Student: The target is p18 from Myxoctovirus.

Target sequence: MTCIGIHVTASGMRTATKALRLDASEVQRVANLRWAKGRGLADFTGPVEDYLLKSARLFHTTPRLHGRQVWWFGPSKCGSMALVYVELLSRPLWERHLAELAAAQS

Starting minibinder: SRYVAEYRARLFDAFDSIASEAPEPSVERLRAEGRRVLDSGEGDMPESERREIIDFAIEQFRERTGQ

Tutor: All the structures and changes in binding here are predictions, not measurements.

Student: What does R8T/E49Q do to the starting binder?

Tutor: It is expected to reduce affinity sharply. In the parent, binder Arg8 hydrogen-bonds to the target's Ser55 and Thr61, lies against Phe59, Trp72 and Tyr85, and forms a salt bridge with Glu87. Binder Glu49 only grazes target His60. Threonine lacks arginine's reach and charge, a plausible cause, but the variant cannot be placed reliably, so its contacts are unknown.

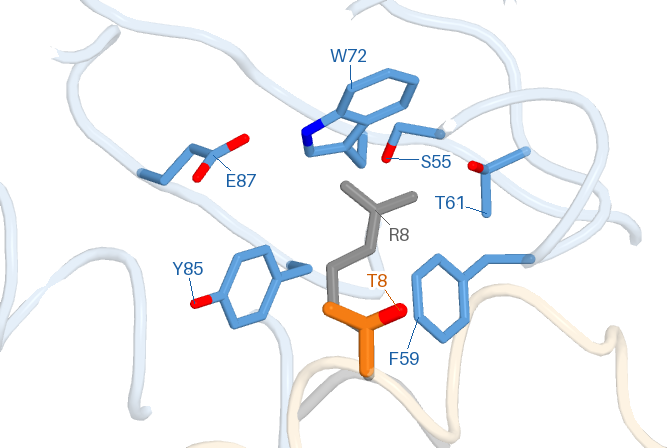
R8T laid onto the parent's pose near target Ser55, Phe59 and Glu87, with the old side chain gray, the new one orange and target residues blue. In every panel, a dashed line is a polar contact in that particular model; the text counts only contacts that most of the models share.

Student: What about Q60W/R64Q, in helix 3?

Tutor: This is a much poorer predicted binder. Trp60 keeps Gln60's contact with target Tyr51 and adds hydrogen bonds to it and to Glu87. Gln64, however, trades Arg64's bonds to target Tyr85 and Glu87 for a hydrogen bond to the Leu88 backbone. The lost salt bridge or the added bulk may outweigh the gains.

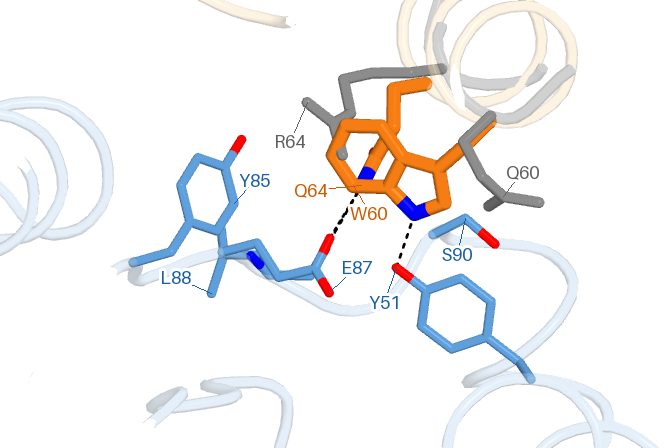
Q60W/R64Q beside target Tyr51, Tyr85, Glu87 and Leu88.

Student: And Y7W/F56Y?

Tutor: It is predicted to bind worse. Binder position 7 just brushes target Phe59 either way. Binder Phe56 rests among the target's Tyr51, Lys54, Ser55, Leu58 and Phe59; tyrosine gains a hydrogen bond to Ser55 but loses Tyr51. Binder Arg8 loses a bond to that same serine, so the new hydroxyl may compete with it.

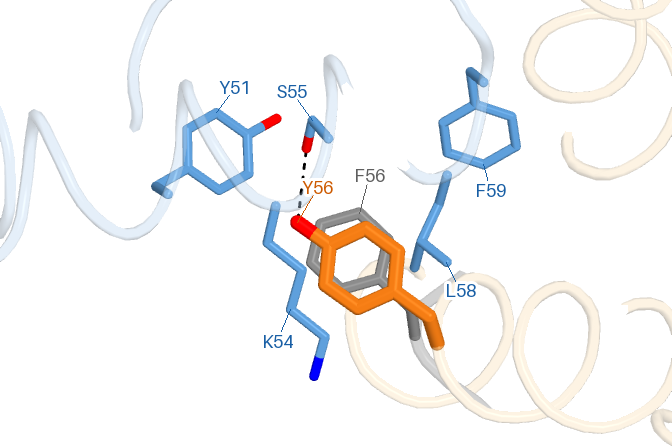
F56Y among target Tyr51, Lys54, Ser55, Leu58 and Phe59.

Student: How does R8M/A9L fare, in helix 1?

Tutor: Predicted affinity falls steeply. Of Arg8's target partners, methionine retains only Phe59, suggesting that a long nonpolar chain cannot stand in for the charged group. Leu9 keeps Ala9's contact with target Tyr85 and adds Thr15, but binder Ala5 loses its backbone hydrogen bond to target Phe59.

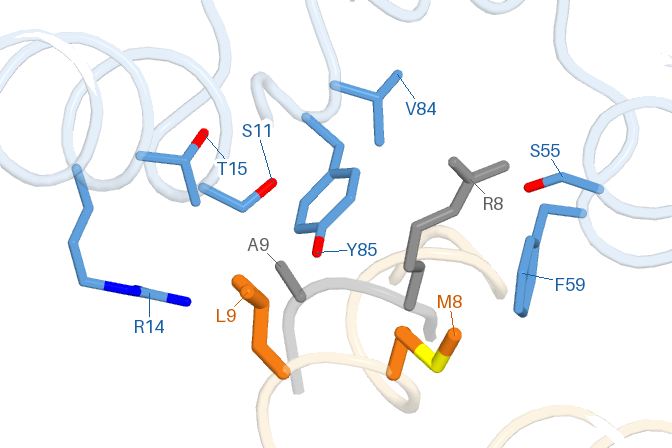
R8M/A9L near target Thr15, Ser55, Phe59 and Tyr85.

Student: What happens with E49R/Q60D?

Tutor: Expected affinity is about the same, and the parent stays. Arg49 makes new hydrogen bonds to the target's His60 and Leu58 backbone. Asp60 gives up contact with target Tyr51 and puts a negative charge near target Glu87. The effects may cancel.

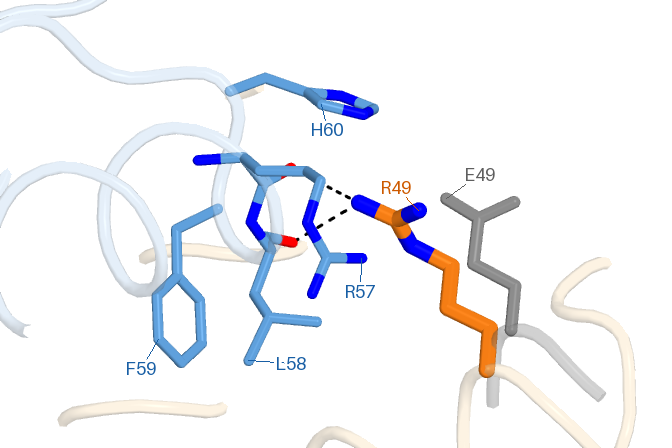
E49R beside target Leu58 and His60.

Student: And with Y3L/F56L?

Tutor: That design is predicted to bind far worse. Binder Tyr3, in a loop, skims target Pro75, Ser76 and Lys77, whereas Leu3 finds no lasting partner. Leu56 loses the ring's contacts with target Tyr51 and Ser55, and binder Arg64 loses its hydrogen bond to target Tyr85. Thinner packing may contribute.

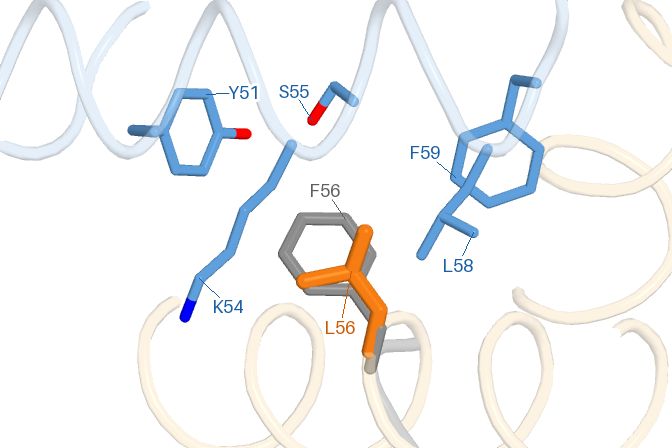
F56L facing target Tyr51, Ser55, Leu58 and Phe59.

Student: What does A5S/R8P do?

Tutor: It is expected to reduce affinity greatly. Pro8 touches target Phe59 and Tyr85 but makes none of arginine's polar bonds, and proline can distort a helix. Ser5 here lacks Ala5's backbone bond to target Phe59 and scarcely reaches Val84.

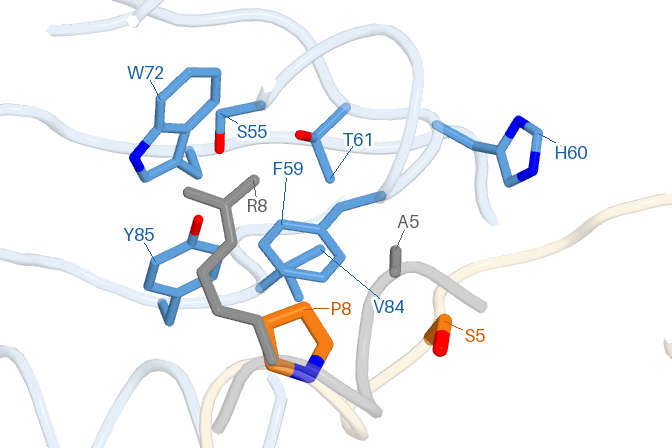
A5S/R8P near target Phe59, Val84 and Tyr85.

Student: How about A5S/F12M?

Tutor: This is a better predicted binder, and it becomes the parent. Ser5 keeps the backbone bond to target Phe59 and the contact with Val84, while adding contact with Gly74 and a hydrogen bond to the Pro75 backbone. Met12 touches target Tyr85 less than Phe12 did. A small polar side chain finding a backbone partner seems the likelier benefit, though neither substitution is isolated.

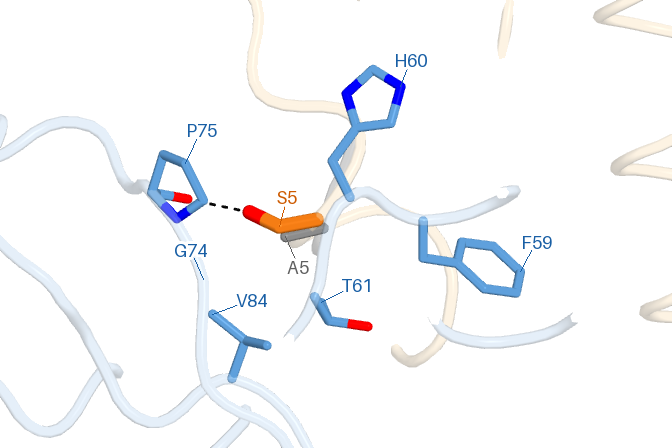
A5S beside target Phe59, Gly74, Pro75 and Val84.

Student: What does Y3L/F56L do on this parent?

Tutor: Predicted affinity is essentially unchanged, so the parent stays. Leu3 loses Tyr3's contacts with target Ser76 and Lys77, and Leu56 again loses target Tyr51 and Ser55. The same pair is costly in the starting design, so background matters, although the contacts do not explain why.

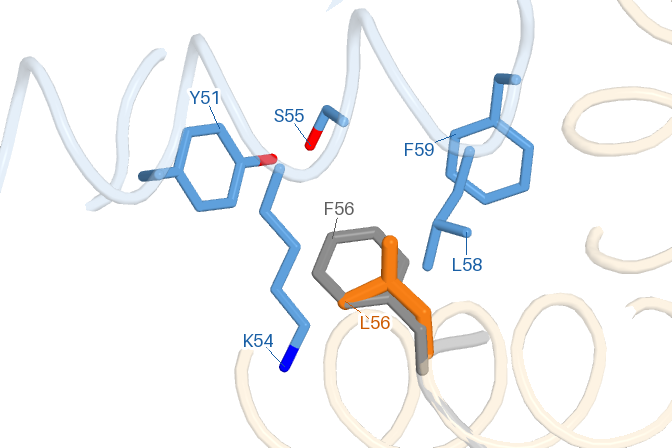
F56L with target Tyr51, Lys54, Ser55, Leu58 and Phe59.

Student: And M12W/F56T?

Tutor: It is predicted to bind much worse. Trp12 sits more fully against target Tyr85 than methionine does, but binder Arg8 loses contact with that ring. Thr56 retains only target Leu58 and Phe59, so it may be too small and polar to cover phenylalanine's patch.

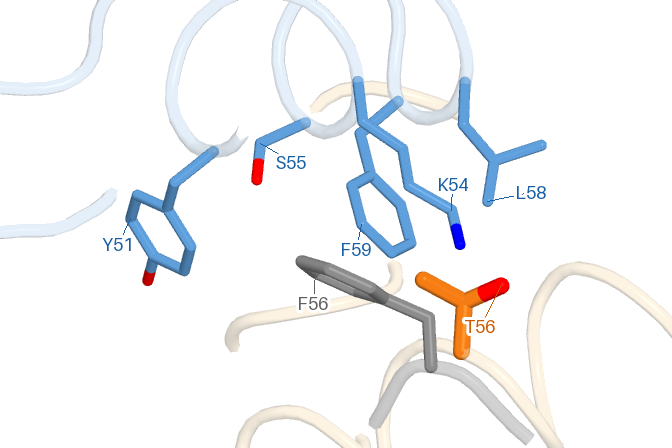
F56T near target Tyr51, Lys54, Leu58 and Phe59.

Student: What comes of S5P/R8P?

Tutor: A far poorer predicted binder. Pro5 keeps only target Val84 from serine's partners, and Pro8 loses arginine's hydrogen bond to target Tyr51 and salt bridge to Glu87. Both positions lose polar bonds, so this design cannot apportion the blame.

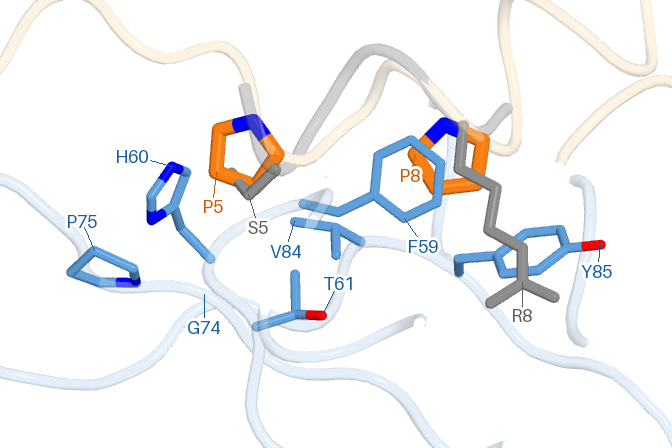
S5P/R8P beside target Phe59, Pro75, Val84 and Tyr85.

Student: What about V4A/S5A?

Tutor: It is expected to reduce affinity. Ala4 keeps valine's contact with target Phe59 but loses His60. Ala5 touches only target Val84, without serine's hydrogen bonds. Trimming both side chains probably loosens this end of helix 1.

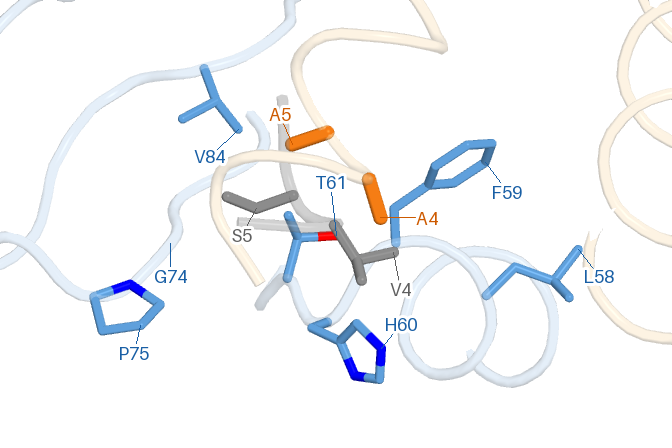
V4A/S5A near target Phe59, His60, Pro75 and Val84.

Student: And S5P/E47A?

Tutor: This is expected to enhance affinity, and it becomes the parent, with Met12 retained. Pro5 gives up serine's hydrogen bonds but nestles against target His60 and Thr61 as well as Gly74 and Val84. Binder Tyr3 moves from target Ser76 and Lys77 to Val84 and a hydrogen bond with the Pro75 backbone. Proline is often tolerated near a helix's start, and its ring may fit here provided Arg8 remains. Binder position 47 has no stable target contact before or after, though an indirect contribution is possible.

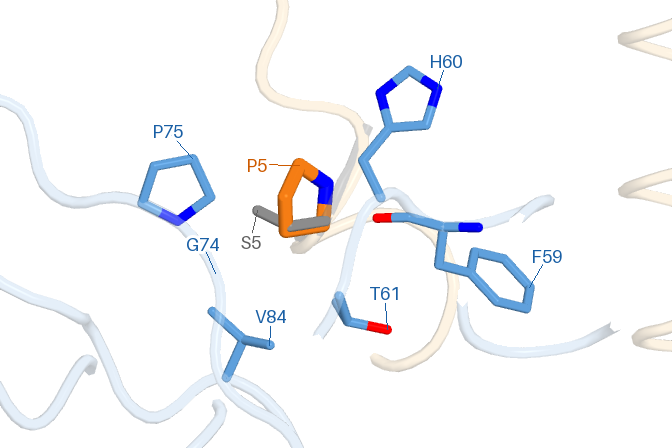
S5P among target His60, Thr61, Gly74 and Val84.

Student: How does R8P/E63D compare?

Tutor: It is predicted to bind far worse. Pro8 still meets target Phe59 and Tyr85, but arginine's bonds to Tyr51, Ser55 and Glu87 vanish, which is the likelier cause. Binder position 63 merely goes from no lasting contact to brushing target Ser90.

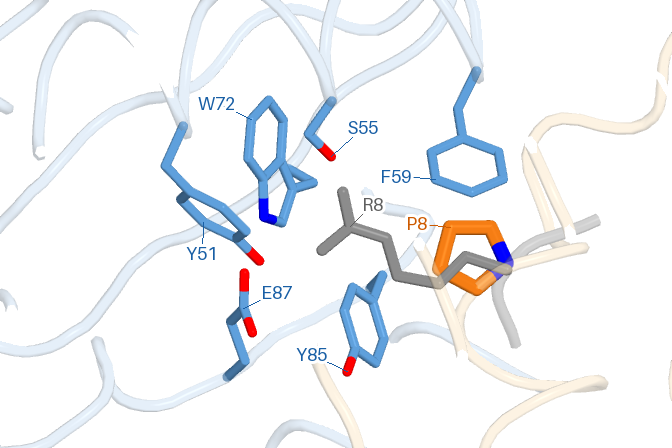
R8P near target Tyr51, Ser55, Tyr85 and Glu87.

Student: What does V4N/A9R do?

Tutor: Expected affinity drops a long way. Asn4 loses valine's packing against target Phe59 and His60. Arg9 keeps alanine's contact with target Tyr85 and reaches Ser11, but brings positive charge close to target Arg14. Both lost packing and repulsion could contribute.

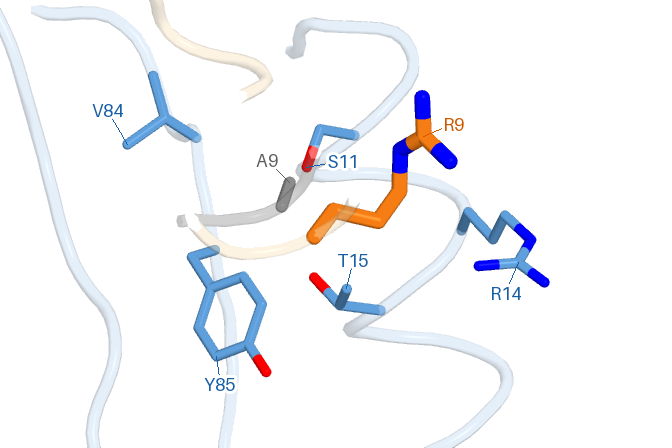
A9R beside target Ser11, Arg14 and Tyr85.

Student: And E6Y/R64K?

Tutor: It is predicted to bind about as well, and the parent is kept. Where Glu6 grazes target Ser11, Tyr6 lies against Thr9 and Val84, but binder Tyr3 loses its Val84 contact and Pro75 hydrogen bond, perhaps an even trade. In this parent, binder Arg64 already sits near the like charge of target Lys18, and lysine does too.

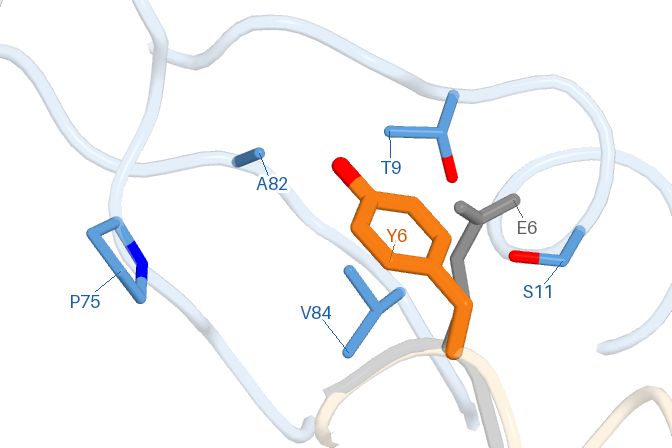
E6Y near target Thr9, Ser11 and Val84.

Student: What about R8P/Q60S?

Tutor: That is a poorer predicted binder. Pro8 retains only target Phe59, and the shorter Ser60 hardly reaches target Tyr51, which glutamine rests against. The binder also shifts on the target, possibly because both helices lose support.

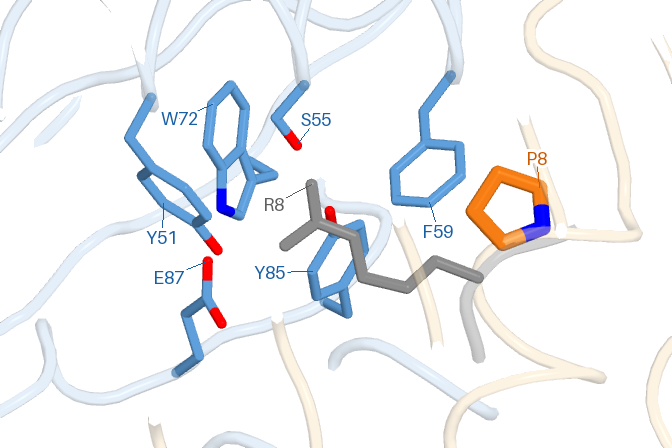
R8P with target Tyr51, Ser55, Phe59 and Glu87.

Student: And E6Y/R8P?

Tutor: It is expected to reduce affinity severely. Tyr6 gains packing against target Thr9, Ser11 and Val84, while Pro8 again forfeits the bonds to target Tyr51, Ser55 and Glu87. The extra packing apparently cannot replace that polar network.

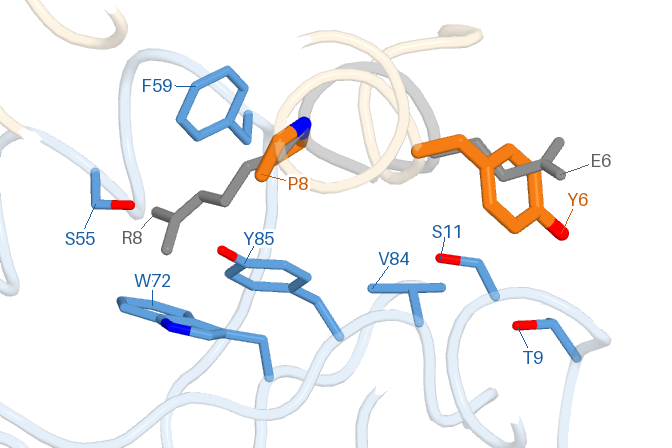
E6Y/R8P beside target Thr9, Ser11, Phe59, Val84 and Tyr85.

Student: Which design comes out best overall?

Tutor: The one that carries A5S/F12M and then S5P/E47A forward, amounting to A5P/F12M/E47A. It is predicted to bind far better than the start, with a confidently modelled interface.

Its sequence: SRYVPEYRARLMDAFDSIASEAPEPSVERLRAEGRRVLDSGEGDMPASERREIIDFAIEQFRERTGQ

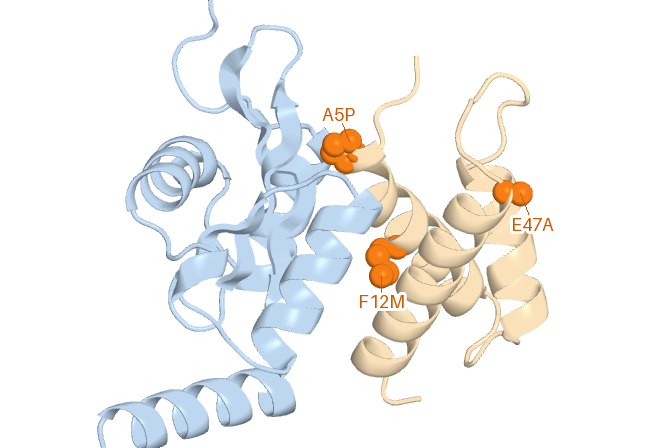
The final complex, with the target pale blue, the binder pale orange and side chains that differ from the start as orange spheres.

Student: So what does this target want from a binder?

Tutor: Most consistently, the predictions favor arginine at binder position 8, its stem lying against target Phe59 and Tyr85 and its charged tip bonding to Tyr51, Ser55 and Glu87. Every design replacing it is a poorer predicted binder, though each also carries a second substitution.

Nearby, they favor compact packing: binder Val4 against target Phe59 and His60, and proline or serine at position 5 against target Gly74 and Val84. On helix 3, they favor hydrophobic Ile53 and Phe56 over target Leu58 and Phe59, with Gln60 beside target Tyr51. Leucine at 56 is tolerated in only one of two backgrounds. Binder Asp13, Asp16 and Glu52 form salt bridges with target Arg14, Lys18 and Arg57 respectively, although no substitution tests them.

With the caution that all substitutions come in pairs, the predictions argue against proline, threonine or methionine at binder position 8, a smaller or polar residue at 4, threonine or tyrosine at 56, the Q60W/R64Q combination, and a positive charge at 9 next to target Arg14.